# Mutating an antibody Fv against a Giardia ubiquitin-like domain

The site on this ubiquitin-like domain-containing protein from Giardia intestinalis posed a mixed chemical problem. Its loops and short helix set aspartates among aromatic and aliphatic side chains, so a binder had to cover greasy surface while supplying partners for carboxylates that would otherwise face water.

Target: MLYILVKRDKDSYYLLVDPAERVDSICRILGRLIGNDPQDIQLLLNGQPIDADLGIFDLDLDEYSTVTYKLRTIVSHDAEMKPVYEYI

Starting Fv: VH: QVQLKQSDAELVKPGASVKISCKASGYIFTDPKSHWVKQKPEQGLDWIGYIRTENGIKKYNEKFKDKVTLTADKSSSTASMHLNSLTSEDSAVYFCKRRIVSIRYWGQGTTLTVSS VL: DILMTQSHKFMSTSVGDRVSITCKASQDIGMAFAWYQQKPGRSPKVLIYSASKRATGVPDRFTGSGSGTDFTLTISNVQSEDLTDYFCQQYYRQPFTFGVGTKLELK

Predicted structure:
């Protein structure tokens, strides 16, 4: 198990994660805490979006690492009626 | 893209010290860890440790704790490795590397030859 | 320390063949595992990470499989440029450790 700091603006959460799991497990834990669908959470490390299908071990995390996140929301639909997202 | 450029090959005498540098350039983003790897012919690769260029926090493979000192200069995006009390067993190619999410960047390597 | 064992230091093959290189970890490392290619005088190049994910720009003839303790790199339709060194790495636990390598040679 590994503690990680996850931040957005003024909000900070220390999450206990299993590094043998995939990144989407972090989204599930965080989503329960903030009340968001895990699919609407985009995690970032060093300003780089993290693919939710990556293994947590691929991130080279330690207790000094800071992960950030953005939340997506539907703001419109395109000409093919597909959702257009905005991250905040 | 990101490039890791290491200092030139070194030829040094036993008992001396040497400093090998690794400068990151390219797209600007913070990479908190600069890892170091030793490669000897026929003995494969050894992970030496890492230093966080942002704050100088470091971890060593116990095997190298008394041989190696890692330093970093945040303003120049340069990590450096100091090897002390050199012997012929320290002759190797030394690599710096960074792991940025799914991408592994390696420096070109620095050949160290310790010879009398 | 986690020992990474490549049982074959040398393997012979022909251009166009299919070859599999194996690596065993001394304990369960899940999928925290990578394959590297290294040409003489060059730095290592990652081929596979997360046990099975192909790195960007790596041809699809390179396939990684396995998890836990047993890992395999398969090269289908071997090309002449593939006749070089391959080594594995675990990044499950520090100190991170590497296999000693397998040299792929022309039969």
């Amino acid at each position: 198990m590994l503690y990680i700091l996850v931040k957005r603006d003024k909000d900070s959460y220390y999450l206990l994660v299993d590094p043998a799991e995939r990144v989407d497990s972090i989204c599930r834990i965080l989503g329960r805490l903030i009340g968001n669908d895990p699919q609407d959470i985009q995690l970032l490390l060093n300003g780089q979006p993290i693919d939710a299908d990556l293994g947590i071990f691929d991130l080279d995390l330690d207790e000094y690492s800071t992960v950030t996140y953005k939340l997506r929301t539907i703001v419109s639909h395109d000409a093919e009626m597909k959702p257009v997202y905005e991250y905040i | 893209q990101v490039q890791l450029k290491q200092s030139d090959a070194e030829l040094v005498k036993p008992g001396a010290s040497v400093k090998i540098s690794c400068k990151a350039s390219g797209y600007i983003f913070t990479d908190p860890k600069s890892h170091w790897v030793k490669q000897k012919p026929e003995q494969g690769l050894d992970w030496i440790g890492y230093i966080r260029t942002e704050n100088g926090i470091k971890k060593y493979n116990e095997k190298f704790k008394d041989k190696v000192t890692l330093t970093a200069d945040k303003s120049s995006s340069t990590a450096s490795m100091h090897l002390n009390s050199l012997t012929s067993e320290d002759s190797a190619v030394y690599f710096c590397k960074r792991r940025i999410v799914s991408i592994r960047y390696w420096g070109q390597g620095t050949t160290l030859t310790v010879s009398s | 320390d986690i020992l990474m064992t490549q049982s074959h230091k040398f393997m012979s093959t022909s251009v166009g063949d299919r070859v599999s290189i194996t690596c065993k970890a001394s304990q369960d490392i899940g999928m925290a595992f990578a394959w590297y290619q290294q040409k003489p005088g060059r730095s290592p190049k990652v081929l596979i990470y997360s046990a099975s994910k192909r790195a960007t720009g790596v041809p699809d003839r390179f396939t990684g499989s396995g998890s836990g303790t047993d890992f395999t790199l398969t090269i289908s339709n071997v090309q002449s440029e593939d006749l070089t060194d391959y080594f594995c790495q675990q990044y499950y636990r520090q100190p991170f450790t590497f296999g000693v390598g397998t040299k792929l040679e022309l039969k």

All structures and binding outcomes here were predicted, with no experimental measurement behind them. HC and LC mark the binder's heavy and light chains, each numbered sequentially. Every mutant was built on and compared with the template, the best design up to that point.

## Mutant 1

LC S50T + LC Y91V left computed binding about level. LC Thr50 kept the hydrogen bond to target Asp58 and added one involving backbone. LC Val91 barely reached target Phe57 and Asp58, where tyrosine had packed on both and hydrogen-bonded to the aspartate. Gain and loss may have cancelled, and the template stayed.

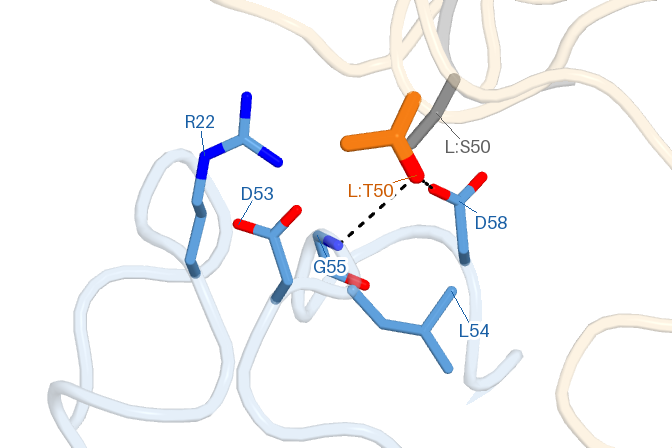
LC S50T near target Asp58 and Gly55, with the old side chain gray, the new one orange and target residues blue. Here and below, any dashes link polar atoms that lie close in one sampled model; the discussion ignores those that don't recur across predictions.

## Mutant 2

HC R99I + LC K53R was predicted to improve binding and became the template. In CDR-H3, Ile99 still packed against target Asp60, without arginine's salt bridge. In CDR-L2, Arg53 packed on target Asp53, whereas lysine had formed a salt bridge there while sitting near the like-charged target Arg22. Relief of that repulsion may have helped, but neither mutation was tested alone.

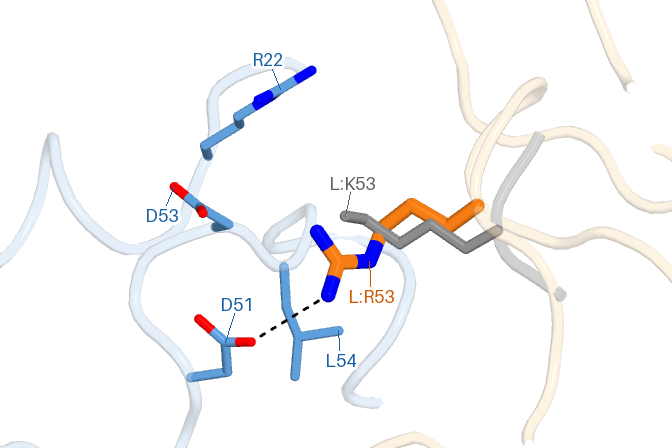
LC K53R beside target Arg22 and Asp53.

## Mutant 3

With HC V101I + LC Y91E, computed binding hardly moved, and neither was kept. HC Ile101 leaned on target Gln48 as valine had. LC Glu91 gave up tyrosine's contacts and put negative charge near target Asp58. New hydrogen bonds, from HC Tyr27 to target Gln48 and between the backbones of HC Ser102 and target Asp58, perhaps compensated.

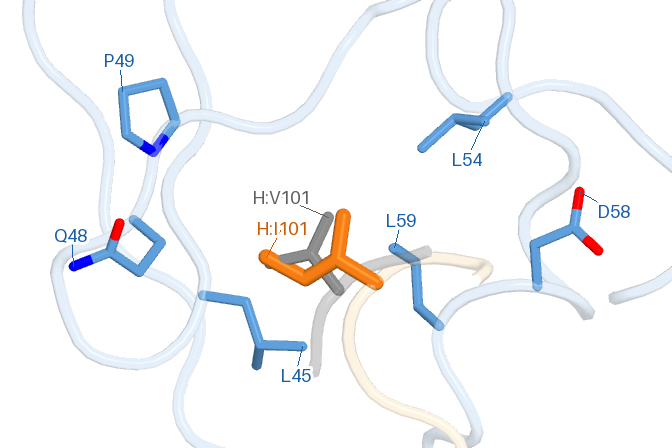
HC V101I near target Gln48 and Leu54.

## Mutant 4

HC R52M + LC Y91R sent computed binding sharply down and was dropped. In CDR-H2, Arg52 had salt-bridged target Asp62, packed on Tyr64 and hydrogen-bonded to Ser65; uncharged methionine held no steady contact. LC Arg91 only grazed target Phe57 and Asp60, and LC Tyr92 also left Phe57. Both ends of the site lost contacts.

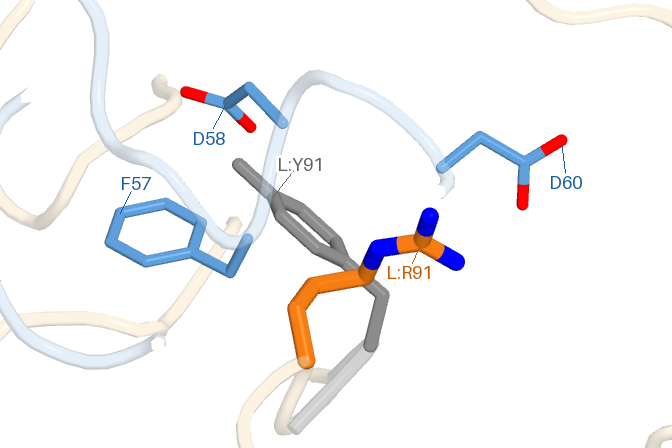
LC Y91R near target Phe57, Asp58 and Asp60.

## Mutant 5

HC K33D + HC R52I was predicted to impair binding severely and was rejected. No reliable pose emerged. In the template, Lys33 of CDR-H1 had salt-bridged target Asp60 and Asp62 and hydrogen-bonded to the Asp60 backbone. Removing two cations and adding an acid beside these carboxylates probably turned attraction into repulsion.

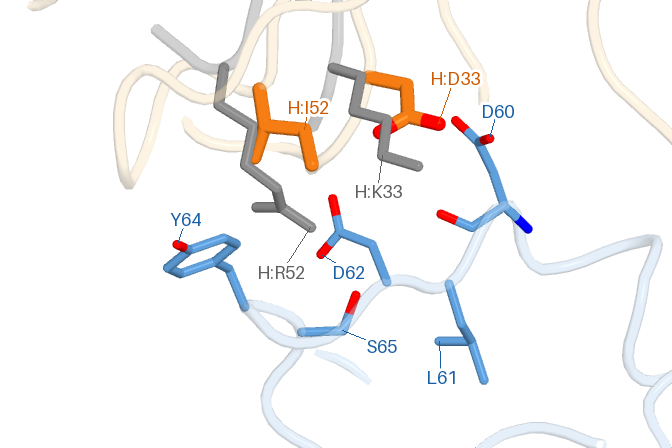
HC K33D + HC R52I, laid onto the earlier design's pose, near target Asp60, Asp62 and Tyr64.

## Mutant 6

For HC V101Q + LC S50H, computed binding went up, and both were carried forward. HC Val101 had merely packed on target Gln48; glutamine's longer, amide-tipped side chain suited this loop, hydrogen-bonding to the backbone of target Leu45 and Gln48 and packing on Ile50. LC His50 retained serine's hydrogen bond to target Asp58 and added packing. Either could have contributed.

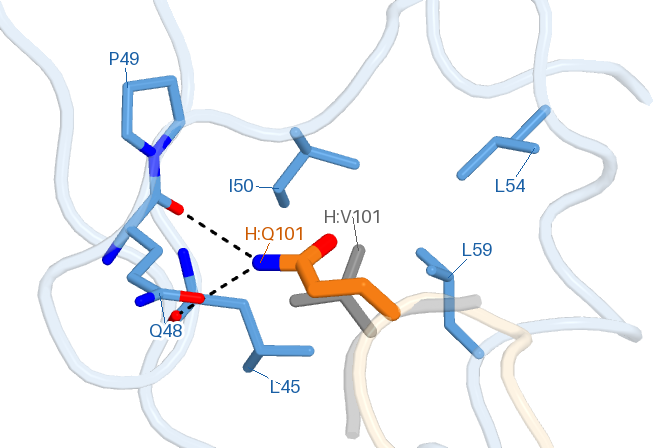
HC V101Q among target Leu45, Gln48 and Ile50.

## Mutant 7

HC R52Y + HC S102W brought a large fall in computed binding and was discarded. HC Tyr52 still contacted target Asp62, Tyr64 and Ser65 but could not form a salt bridge. HC Trp102 covered target Ile50, Leu54 and Leu59, where serine had touched Leu54 and Asp58, and HC Gln101 lost its backbone hydrogen bonds. Added aromatic surface apparently could not repay these polar losses.

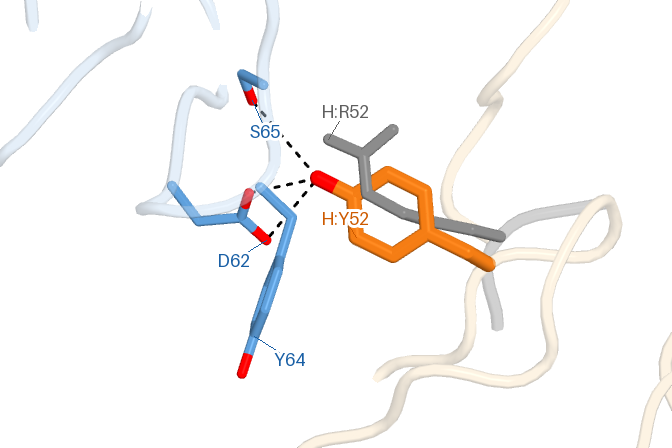
HC R52Y beside target Asp62, Tyr64 and Ser65.

## Mutant 8

HC Y50F + HC Q101G was predicted to impair binding, so the template stood. Lacking the hydroxyl, HC Phe50 lost the hydrogen bond to target Asp62. HC Gly101 gave up glutamine's backbone hydrogen bonds and its packing on target Ile50. Each removed a polar partner, and their shares of the decline were not separable.

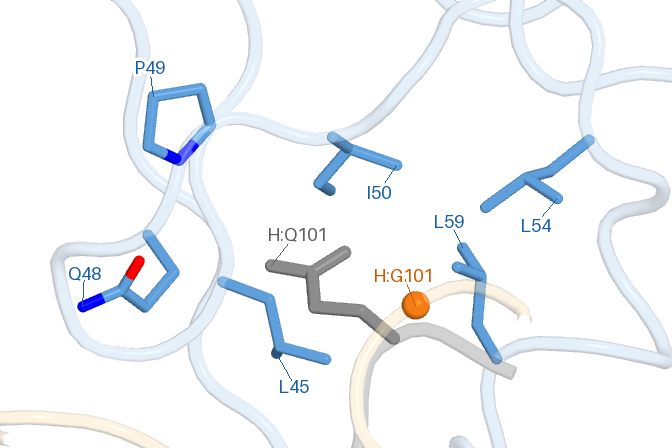
HC Q101G near target Leu45, Gln48 and Ile50.

## Mutant 9

On HC K33R + HC I99F, computed binding dropped steeply, and the pair was set aside. HC Arg33 kept both salt bridges and added a hydrogen bond to the target Leu61 backbone, while HC Phe99 packed on Asp60 as isoleucine had. The contacts explained little, though two larger side chains may have crowded Asp60.

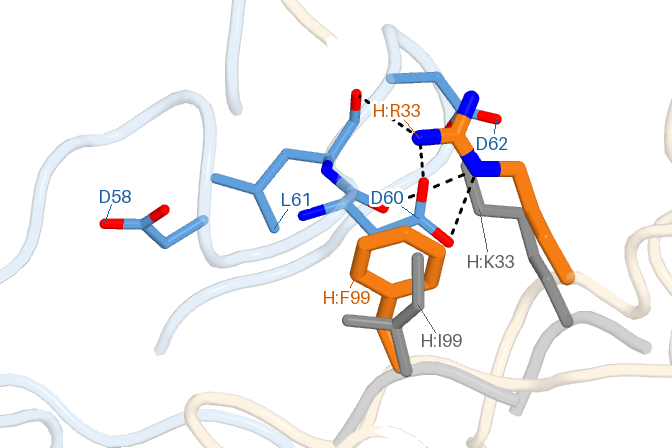
HC K33R + HC I99F around target Asp60 and Asp62.

## Mutant 10

HC K33N + LC Y91K was predicted to impair binding greatly and was not adopted. The complex could not be placed with confidence. Neutral asparagine could not replace the salt bridges of HC Lys33 to target Asp60 and Asp62, and LC Lys91 lacked the ring that had packed on Phe57, so either loss was a plausible cause.

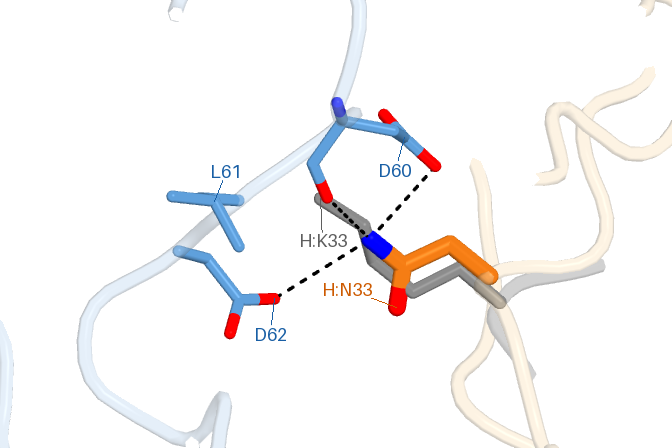
HC K33N near target Asp60, Leu61 and Asp62.

## Mutant 11

After HC Q101A + LC Y91K, computed binding went far down, and the template remained. HC Ala101 scarcely reached target Gln48, forfeiting glutamine's hydrogen bonds. LC Lys91 traded tyrosine's packing on target Phe57 for a salt bridge to Asp58, and HC Arg104 also bridged to Asp58, while LC His50 lost hold of it. More ion pairs did not appear to offset the losses.

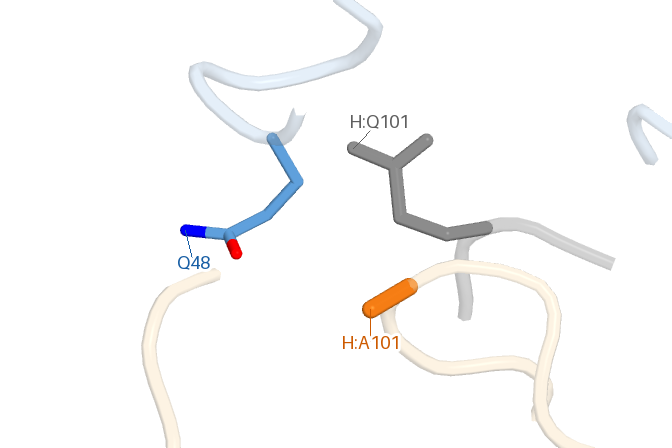
HC Q101A near target Gln48, with the old binder laid onto the new pose.

## Mutant 12

HC F29A + HC K33N lowered computed binding substantially and was abandoned. HC Phe29 had packed on target Asn46 and Gln48, whereas alanine only brushed Asn46. HC Asn33 hydrogen-bonded to target Asp60 but made neither salt bridge, suggesting that polarity alone was a poor substitute for lysine.

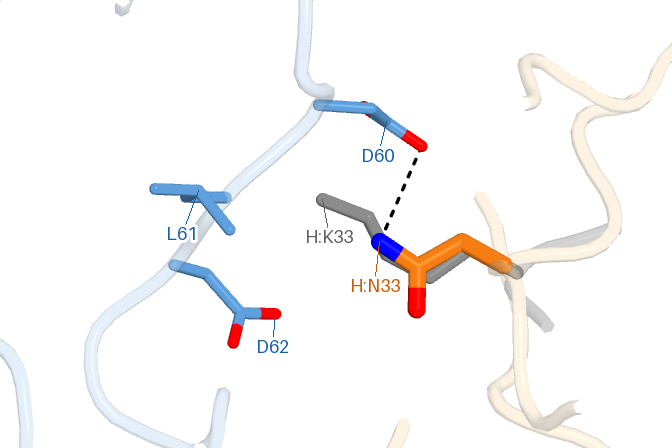
HC K33N beside target Asp60 and Asp62.

## Mutant 13

HC F29L + HC R52E was predicted to impair binding heavily and went no further. HC Leu29 kept contact with target Gln48 but not Asn46. HC Glu52 replaced arginine's salt bridge with like charge near target Asp62. The disturbance seemed to spread: HC Lys33 lost its salt bridge to target Asp60, and HC Ile57 left Tyr64.

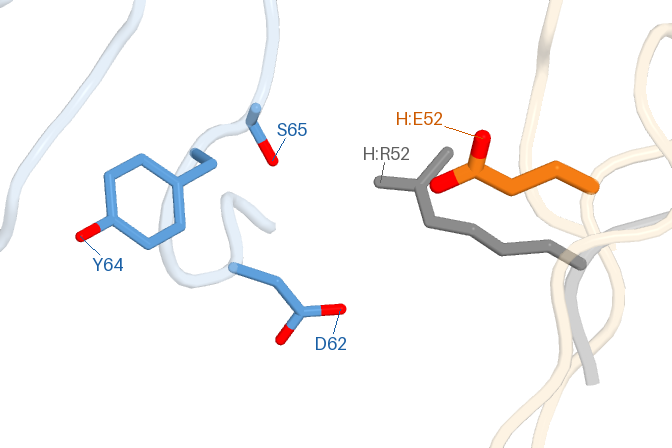
HC R52E near target Asp62, Tyr64 and Ser65.

## Mutant 14

HC P32Y + HC I103S raised computed binding and became the template. HC Pro32 had no steady contact in the previous template, but tyrosine packed on target Asn46. Neighboring HC Asp31 also gained packing and a backbone hydrogen bond there. HC position 103 made no steady contact before or after. The Asn46 contacts were the likelier explanation, although an indirect effect of serine remained possible.

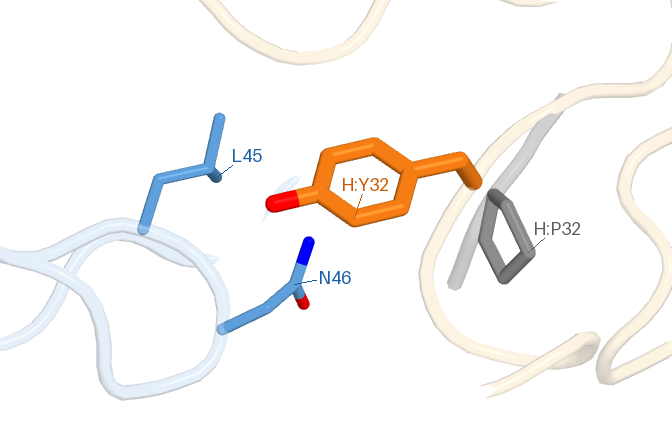
HC P32Y beside target Leu45 and Asn46.

## Mutant 15

HC K58A + LC M31K made no appreciable difference to computed binding and was not retained. Neither position, in CDR-H2 and CDR-L1 respectively, held a steady target contact before or after. Charge away from the contacts seemed to matter little here.

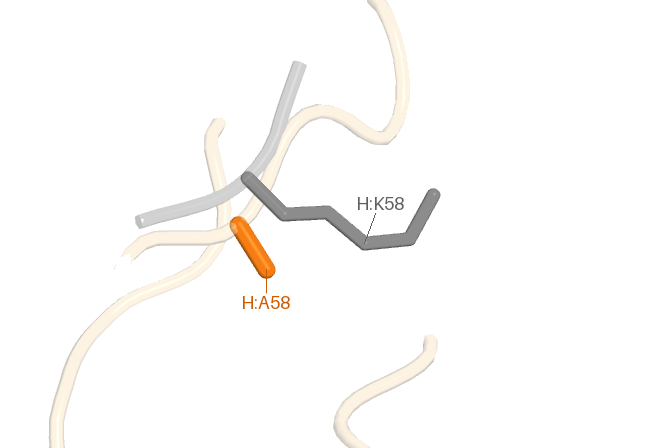
HC K58A, with no target residue close enough to be drawn.

## Mutant 16

With HC I28T + LC H50S, computed binding held steady, as did the template. HC position 28 stayed clear of the target. LC Ser50 kept the hydrogen bond to target Asp58 without histidine's packing. That packing thus looked dispensable, hinting that HC Gln101 had mattered more in mutant 6.

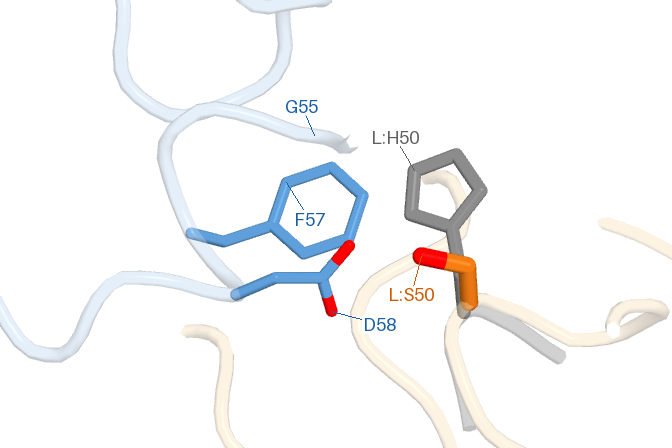
LC H50S near target Phe57 and Asp58.

## The final design and what the target wants

Mutant 14 was the best overall, with a confidently modelled interface and predicted binding far above the start. It carried HC P32Y + R99I + V101Q + I103S and LC S50H + K53R.

Final Fv: VH: QVQLKQSDAELVKPGASVKISCKASGYIFTDYKSHWVKQKPEQGLDWIGYIRTENGIKKYNEKFKDKVTLTADKSSSTASMHLNSLTSEDSAVYFCKRIIQSSRYWGQGTTLTVSS VL: DILMTQSHKFMSTSVGDRVSITCKASQDIGMAFAWYQQKPGRSPKVLIYHASRRATGVPDRFTGSGSGTDFTLTISNVQSEDLTDYFCQQYYRQPFTFGVGTKLELK

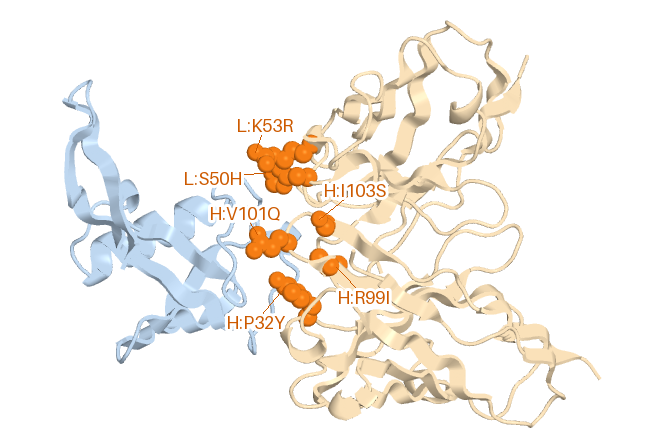
The final complex, with the target pale blue, the binder pale orange and side chains that differ from the start as orange spheres.

The predictions favored Lys at HC 33 and Arg at HC 52 against target Asp60 and Asp62, supported by hydrogen bonds from HC His35 and Tyr50. They also favored Gln at HC 101 for the backbone around target Gln48, Tyr at HC 32 against Asn46, and aliphatic Ile at HC 99 on Asp60. At LC 50, Ser, Thr and His all supplied a hydrogen bond to target Asp58, while Arg at LC 53 met target Asp53. LC Tyr91 and Tyr92 covered target Phe57, although mutants with Val or Glu at 91 were tolerated.

Since mutations came in pairs, these preferences were inferences. The predictions argued against any tested replacement of HC Lys33 or Arg52, even one that kept the charge. They also disfavored shrinking HC 101 or HC Phe29, adding bulk at HC 99 or 102, and placing a cation at LC 91.